Interviewer: A tryptophan on a helix, lying beside an exposed strand, marks this site on the transposase IS701-like DDE domain-containing protein from Neochlamydia sp. TUME1.

The target sequence is: MAKSMGVKKVLVLDDTSIPEKGKFSVGVARQYCGASGKIANCQSIVTWHYCEKGKEHFPILGALFLPQSWTKSKKRMQVAKVPKARYKFLKKWQLALQLLDDILKKDFP

The starting minibinder, 79 residues long, is: PPNGSIEFTLEAEPGGDLRRILLKALRKALKKLKRKESDREVKVKGPGVSVTIRAHALNEENLEWLEHFVENLIKRLEQ

Co-folded model of the target and the binder:
């Protein structure tokens, strides 16, 4: 029988804004940028992280948030080779829950 | 400085009636989020569980998507 000492498991969800200067990065748009607290040209990534208490965090699974300025343009999506499964617009909270579903249902290390 | 707008942290000890304990903590966290007068940080603790929600910019958009996220997480756990 495994010893179940009080080692707490930690799940962390965050979004990360990556400021961008061009228009070629997938998902780039003028959108709310958490790092600057205002609308700026950036990408946004939603990520789940895992650690056990007292150990280093590591990412489990993440995804780019695709703003409507991207999902409304099939040409832009096709040129950037976005998978067809990502063509439907998802809000950040929907994306976060979808990622969680994937984590709970998949054989991740 | 952090380059994200929100952070949701769930700490939990495995075992026991974790589902019930977590639901109770999440419901308290949601109530605090909906008050609009919440600080940039919402913390709720239960037996072997801790839920922390931080927003680096407290605006209606960040609060709204956190509320939707927590609401729907609760619904998933109730099933």
């Amino acid at each position: 029988m495994a010893k179940s000492m009080g080692v707490k498991k930690v799940l962390v969800l965050d979004d990360t804004s990556i400021p961008e200067k061009g228009k070629f990065s997938v998902g780039v748009a003028r959108q709310y940028c958490g790092a600057s607290g205002k609308i700026a040209n950036c990408q946004s990534i939603v990520t789940w992280h895992y650690c056990e208490k007292g150990k280093e965090h590591f990412p489990i699974l993440g995804a780019l948030f695709l703003p409507q300025s991207w999902t409304k343009s099939k040409k832009r999506m096709q040129v950037a080779k976005v998978p067809k499964a990502r063509y439907k617009f998802l809000k950040k909270w929907q994306l976060a829950l979808q990622l969680l579903d994937d984590i709970l249902k998949k054989d991740f290390p | 400085p952090p380059n994200g707008s929100i952070e949701f942290t769930l700490e939990a000890e495995p075992g026991g009636d974790l589902r019930r304990i977590l639901l109770k903590a999440l419901r308290k966290a949601l109530k605090k989020l909906k008050r609009k007068e919440s600080d940039r940080e919402v913390k709720v603790k239960g037996p072997g569980v801790s839920v922390t929600i931080r927003a680096h910019a407290l605006n209606e958009e960040n609060l709204e998507w956190l509320e939707h996220f927590v609401e729907n997480l609760i619904k998933r756990l109730e099933q």

How do they meet?

Designer: All the structures and outcomes here are computed, so experiments might tell a different story. The binder's first strand pairs with the target strand running from K9 to S17. Its second helix sets W65, H68, F69 and N72 against a patch formed by that tryptophan, target W93, with target L13, W48, A96 and L97. Binder R76 forms a salt bridge with target D101.

Interviewer: What does the swap T9V do?

Designer: Binder T9, in the first strand, rests on target V12. Valine is predicted to be neutral, so the starting design stays. It keeps that contact, probably because the two side chains share a branched shape.

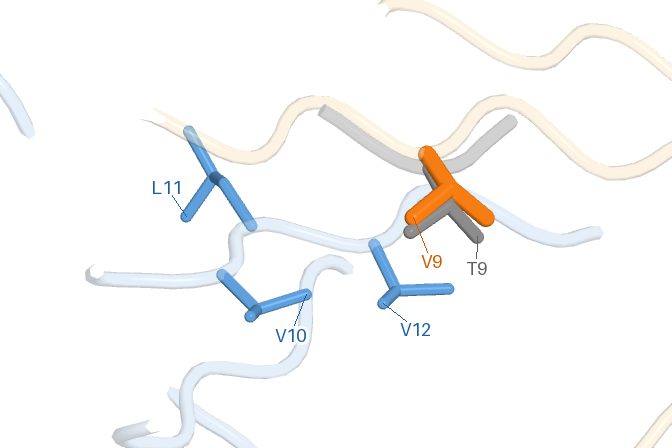
T9V beside target V10, L11 and V12, with the old side chain gray, the new one orange and the target's residues blue. Only one of the repeated predictions is pictured each time, with dashes for its possible hydrogen bonds; a bond that most other predictions lack is treated as absent in the text.

Interviewer: And G4A, in the same strand?

Designer: Binder G4 only grazes target D15, T16, S17 and G34. With alanine the modelled interaction gets stronger, and this mutant becomes the running best. The pose shifts: binder A4 and N3 make backbone hydrogen bonds with target D15, while binder S5 loses its bonds to D15 and N3 loses its backbone pairing with target S17. Replacing flexible glycine may steady the strand in this new alignment.

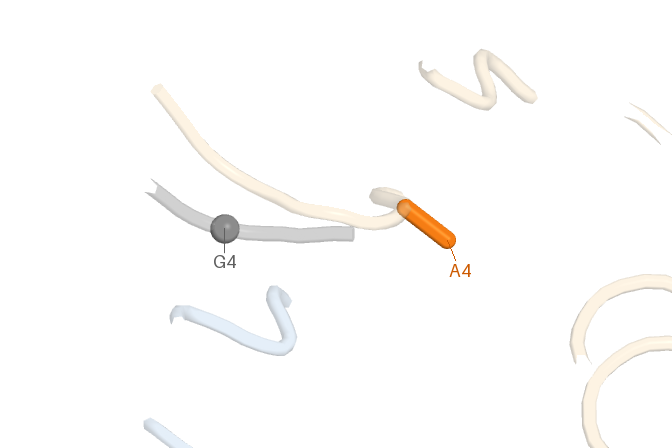
G4A, with the old binder laid onto the new pose.

Interviewer: What about a larger side chain there, A4L?

Designer: Binder A4 pairs with target D15 through its backbone. Leucine is predicted to be tolerated, without a gain, so alanine stays. Leucine keeps the bond and leans on D15, and contacts appear elsewhere, including binder H56 with target G34. The extra bulk apparently adds little.

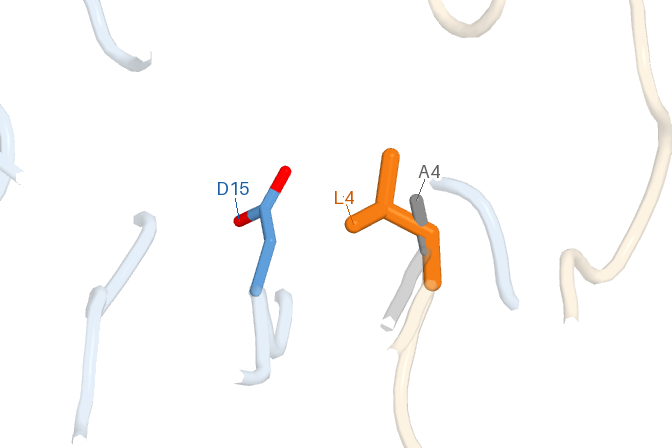
A4L next to target D15.

Interviewer: How do L10N, N59G and R76N fare together?

Designer: Binder L10 now pairs with the backbone of target K9, loop residue N59 brushes target Y32, and R76 lies on target L97 while bridging to D101. The predicted effect is strongly negative, and no reliable pose emerges. Losing a hydrophobic strand residue or the salt bridge could be responsible, but this mutant cannot separate the swaps.

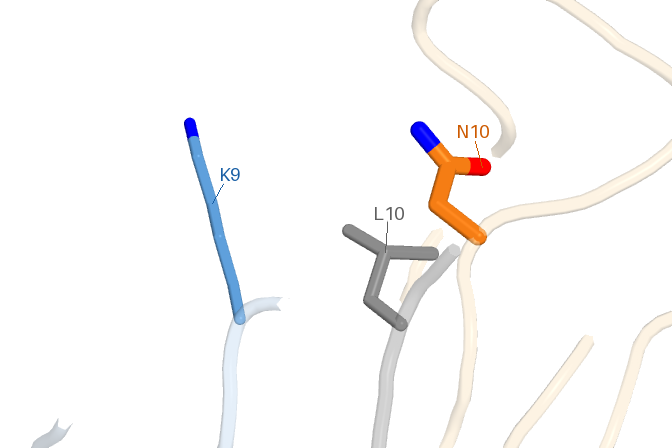
L10N near target K9, with the mutant laid onto the earlier design's pose.

Interviewer: What about T9V with R27K?

Designer: In the shifted pose, binder T9 touches target K8 and V10. R27, in the binder's first helix, has no lasting target contact. The mutant is level with the running best by the score and is set aside. Both swaps are conservative, and neither alters those contacts.

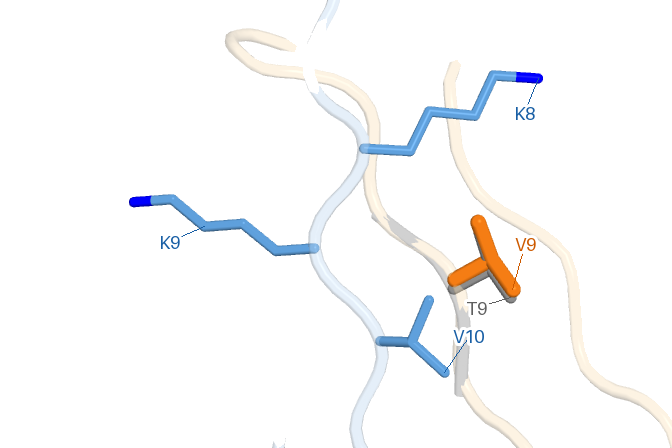
T9V with target K8, K9 and V10.

Interviewer: Suppose the swaps are P1K, I6M and F69Y.

Designer: Binder P1 skims target G34 and A35, and I6 pairs with the backbone of target L13. Binder F69 nestles among target L13, W48, W93, A96 and L97. The combination is predicted to be highly damaging. K1 has no steady partner, while M6 and Y69 keep the old contacts, so the contacts explain little. A tyrosine hydroxyl may be costly in that nonpolar patch, though the other swaps could contribute.

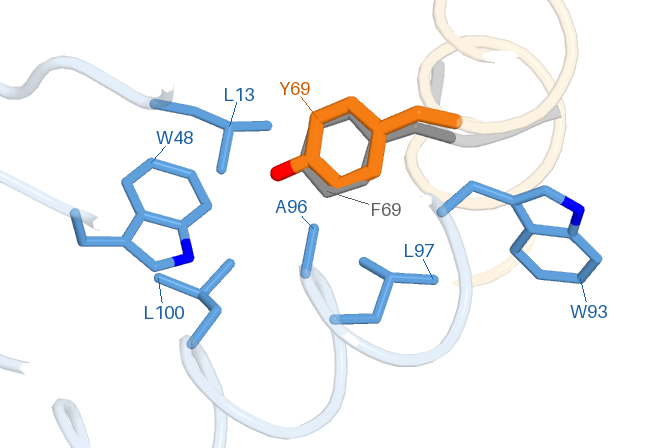
F69Y among target L13, W48, W93, A96, L97 and L100.

Interviewer: And R76L alone?

Designer: Binder R76, on the second helix, touches target L97 and pairs its charge with target D101. The modelled interaction gets much weaker with leucine, and the binder can no longer be placed with confidence. Leucine is hydrophobic but cannot form a salt bridge, which suggests that arginine's charge and reach matter. That also fits the mutant containing R76N.

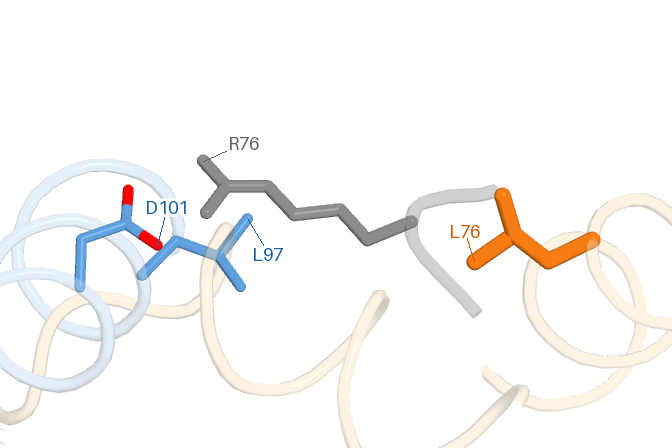
R76L near target L97 and D101, with the mutant laid onto the earlier design's pose.

Interviewer: What happens with P2Y, H68Y and F69Y?

Designer: Binder P2 sits against target D14, H68 against target W93, and F69 in the nonpolar patch. This mutant is far inferior by the score. Y2 makes only glancing contacts around target D14, Y68 and Y69 retain their partners, and binder I6 gains packing on target L13. Suspicion falls again on the hydroxyl at 69, but that swap is not isolated.

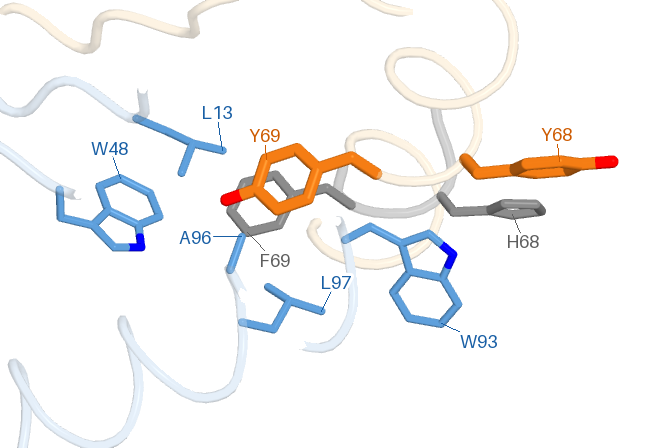
F69Y and H68Y with target L13, W48, W93, A96 and L97.

Interviewer: How about L10F with P47E?

Designer: Binder L10 bonds to the backbone of target K9, and P47 sits in a loop with no regular target contact. The pair is predicted to be neutral and is not kept. F10 preserves the bond, which needs no particular side chain, and E47 finds no partner.

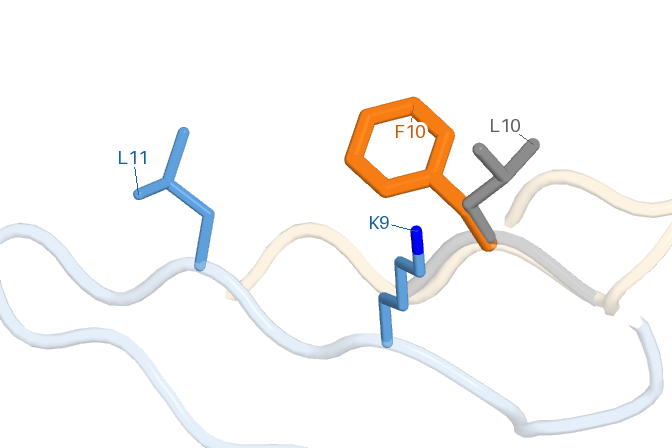
L10F beside target K9 and L11.

Interviewer: And T9V with H68K?

Designer: Binder T9 lies against target K8 and V10, and H68 against target W93. The modelled interaction is essentially unchanged, so the running best stands. Both new residues keep those contacts. Lysine's long carbon chain can plausibly cover the tryptophan much as histidine does.

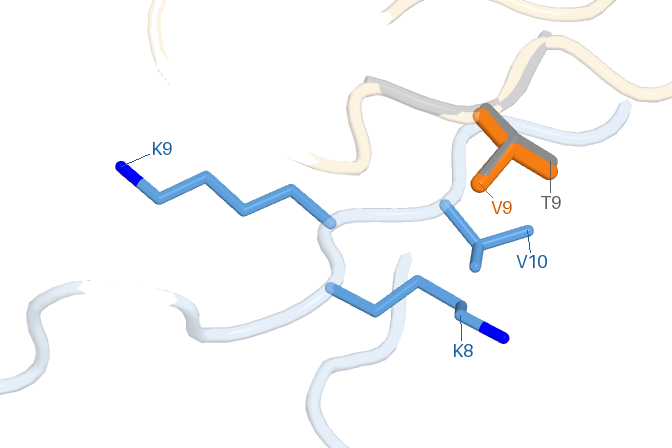
T9V alongside target K8, K9 and V10.

Interviewer: What if T9V, L10F and E11D come together?

Designer: These binder neighbours meet target K8, K9 and V10, with E11 both touching K8 and forming a salt bridge to it. The predicted effect is positive, and all three swaps enter the running best. V9 and F10 keep the old contacts, and D11 keeps just the salt bridge. Elsewhere, binder A4 adds a hydrogen bond to target D15, I6 settles on target L13, and A12 reaches target V7. The strand may seat better overall. E11D is the new ingredient, but it might depend on the other two.

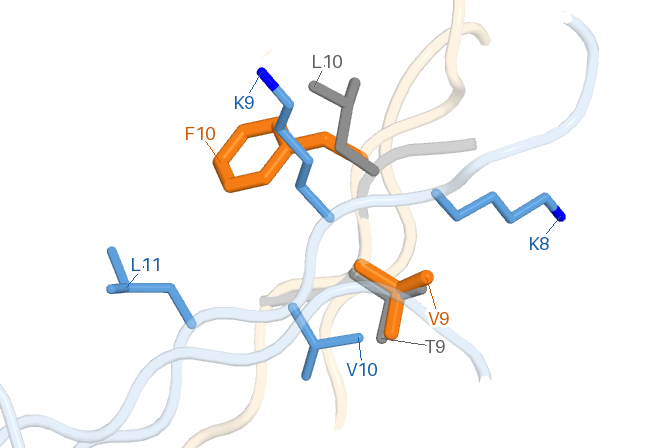
T9V and L10F with target K8, K9, V10 and L11.

Interviewer: What do E13R and L58A do?

Designer: Both positions lie in binder loops without steady target contact. The pair is predicted to be beneficial and is carried forward. R13 just reaches target K3, A58 rests on target Y32, and binder P1 meets target G34. Binder P2 leaves target D14, A4 loses its added bond, and D11 loses its salt bridge. A smaller residue at 58 may let the loop approach Y32, though either swap could supply the gain.

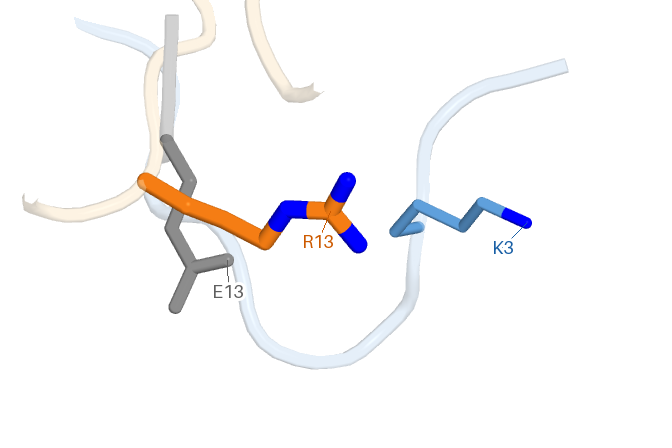
E13R near target K3.

Interviewer: Take F10W with W65H.

Designer: Binder F10 now touches target L11 as well as pairing with K9. Binder W65 spans target L13, D15, K92 and W93. The modelled interaction gets weaker. W10 spreads over target K9, V10, L11 and Y50, but H65 retains only target K92, and binder F69 loses target W93. Reduced coverage by the helix may outweigh the added strand contacts.

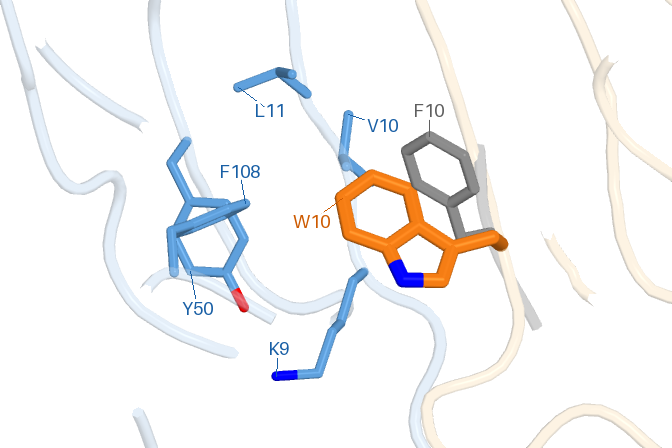
F10W among target K9, V10, L11, Y50 and F108.

Interviewer: And F10Q by itself?

Designer: That replaces the binder ring lying on target L11, and it is predicted to be severely deleterious. Q10 keeps the backbone bond to target K9 but loses the L11 contact. Since leucine and phenylalanine both serve, while the mutant containing asparagine also fares badly, this position probably needs a hydrophobic side chain.

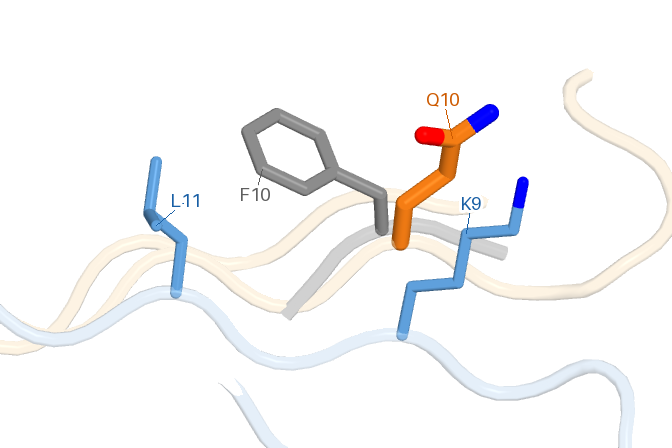
F10Q beside target K9 and L11.

Interviewer: What about A4G with H68K?

Designer: Binder A4 pairs with target D15, and H68 leans on target W93. By the score this mutant is greatly inferior, and its pose is too uncertain to read. H68K is tolerated in an earlier background, whereas alanine outperforms glycine as a single swap, so renewed flexibility at position 4 is the likelier cause.

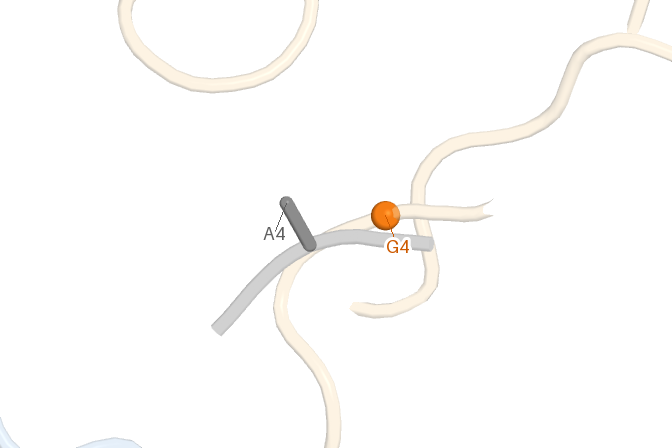
A4G, with no target residue close enough to be drawn.

Interviewer: How does N62V turn out?

Designer: Binder N62, in the second helix, lightly touches target D15, Y32 and K92. Valine has a negative predicted effect. It makes no lasting target contact, although binder W65 gains a hydrogen bond to target D15. Valine may suit these polar surroundings, or the helix itself, less well.

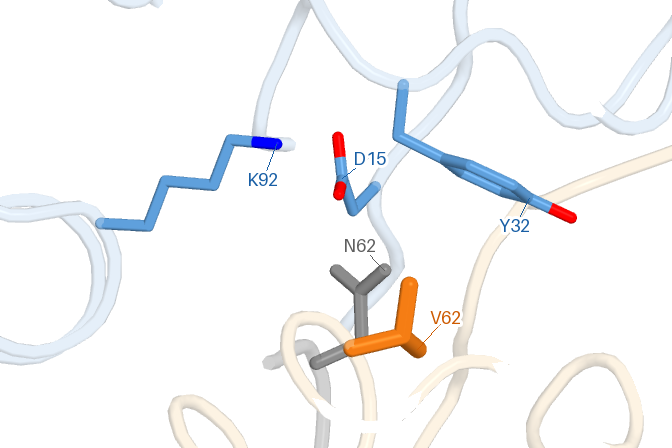
N62V near target D15, Y32 and K92.

Interviewer: What comes of I6M, W65E and F69Y?

Designer: Binder I6 pairs with target L13, W65 covers target L13, D15, K92 and W93, and F69 fills the adjoining patch. The set is predicted to be damaging. M6 and Y69 keep their contacts. E65 touches target K92 and hydrogen-bonds to the backbone of K92 and W93, but gives up L13 and D15. Binder S5 also loses target D14, and L73 loses target L97. The new bonds may not repay the lost packing or a buried hydroxyl, but the causes are entangled.

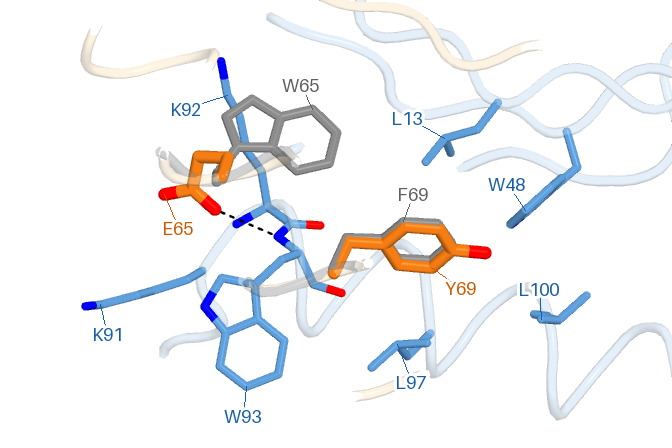
F69Y and W65E with target residues including L13, W48, K92, W93 and L97.

Interviewer: And A4N?

Designer: Binder A4 holds target D15 backbone to backbone. Asparagine is inferior by the score, despite keeping that bond and adding further hydrogen bonding to D15. Binder P2 regains target D14 and D11 its salt bridge, while P1 loses target G34 and A58 loses target Y32. Like glycine, asparagine readily adopts turn conformations, so it may steady this strand less well than alanine or leucine.

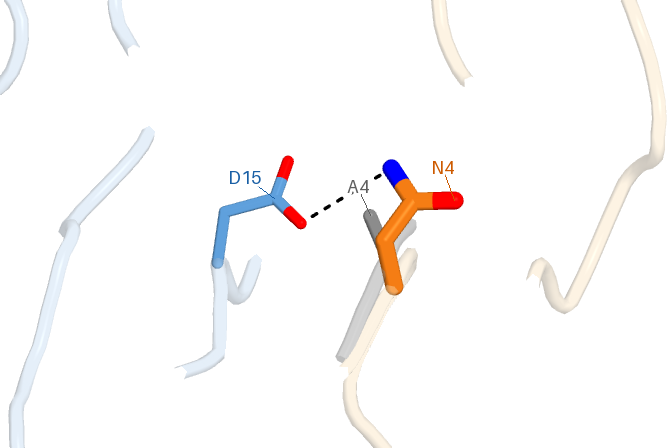
A4N next to target D15.

Interviewer: Which design comes out best overall?

Designer: The one carrying G4A, T9V, L10F, E11D, E13R and L58A. It is far superior to the start by the score, and its interface is predicted with confidence.

Its sequence is: PPNASIEFVFDARPGGDLRRILLKALRKALKKLKRKESDREVKVKGPGVSVTIRAHAANEENLEWLEHFVENLIKRLEQ

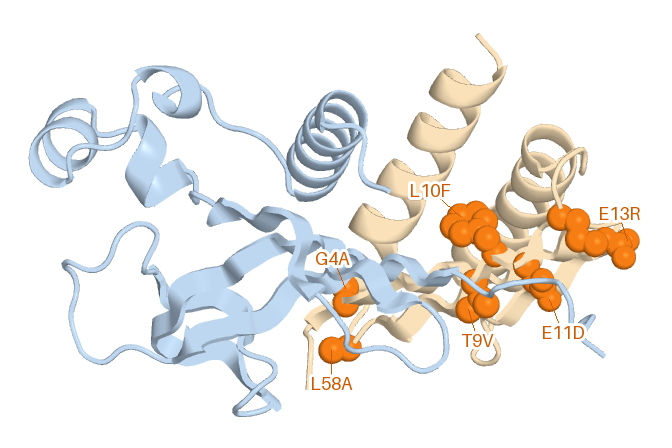
The whole final complex, with the target pale blue, the binder pale orange and the side chains that differ from the start as orange spheres.

Interviewer: So what does this target want from a binder?

Designer: The predictions favor a strand whose positions 4, 6, 8 and 10 pair with the backbone of target D15, L13, L11 and K9, respectively. Position 4 does best with alanine or leucine, and position 10 with a hydrophobic residue such as phenylalanine, next to target L11. Position 9 accepts threonine or valine.

On the binder's helix, they favor arginine at 76 opposite target D101, and asparagine over valine at 62. They also favor keeping W65 and F69 over the patch around target L13 and W93, though that evidence comes from combined swaps. So does the support for binder D11, R13 and A58, and for lysine being tolerated at 68.

The predictions argue against glycine or asparagine at binder position 4, polar amides at 10 and removing the charge at 76, and more tentatively against tyrosine at 69 or smaller polar residues at 65. Extra contacts alone do not guarantee stronger predicted binding, so preserve the strand pairing, hydrophobic coverage and arginine salt bridge first.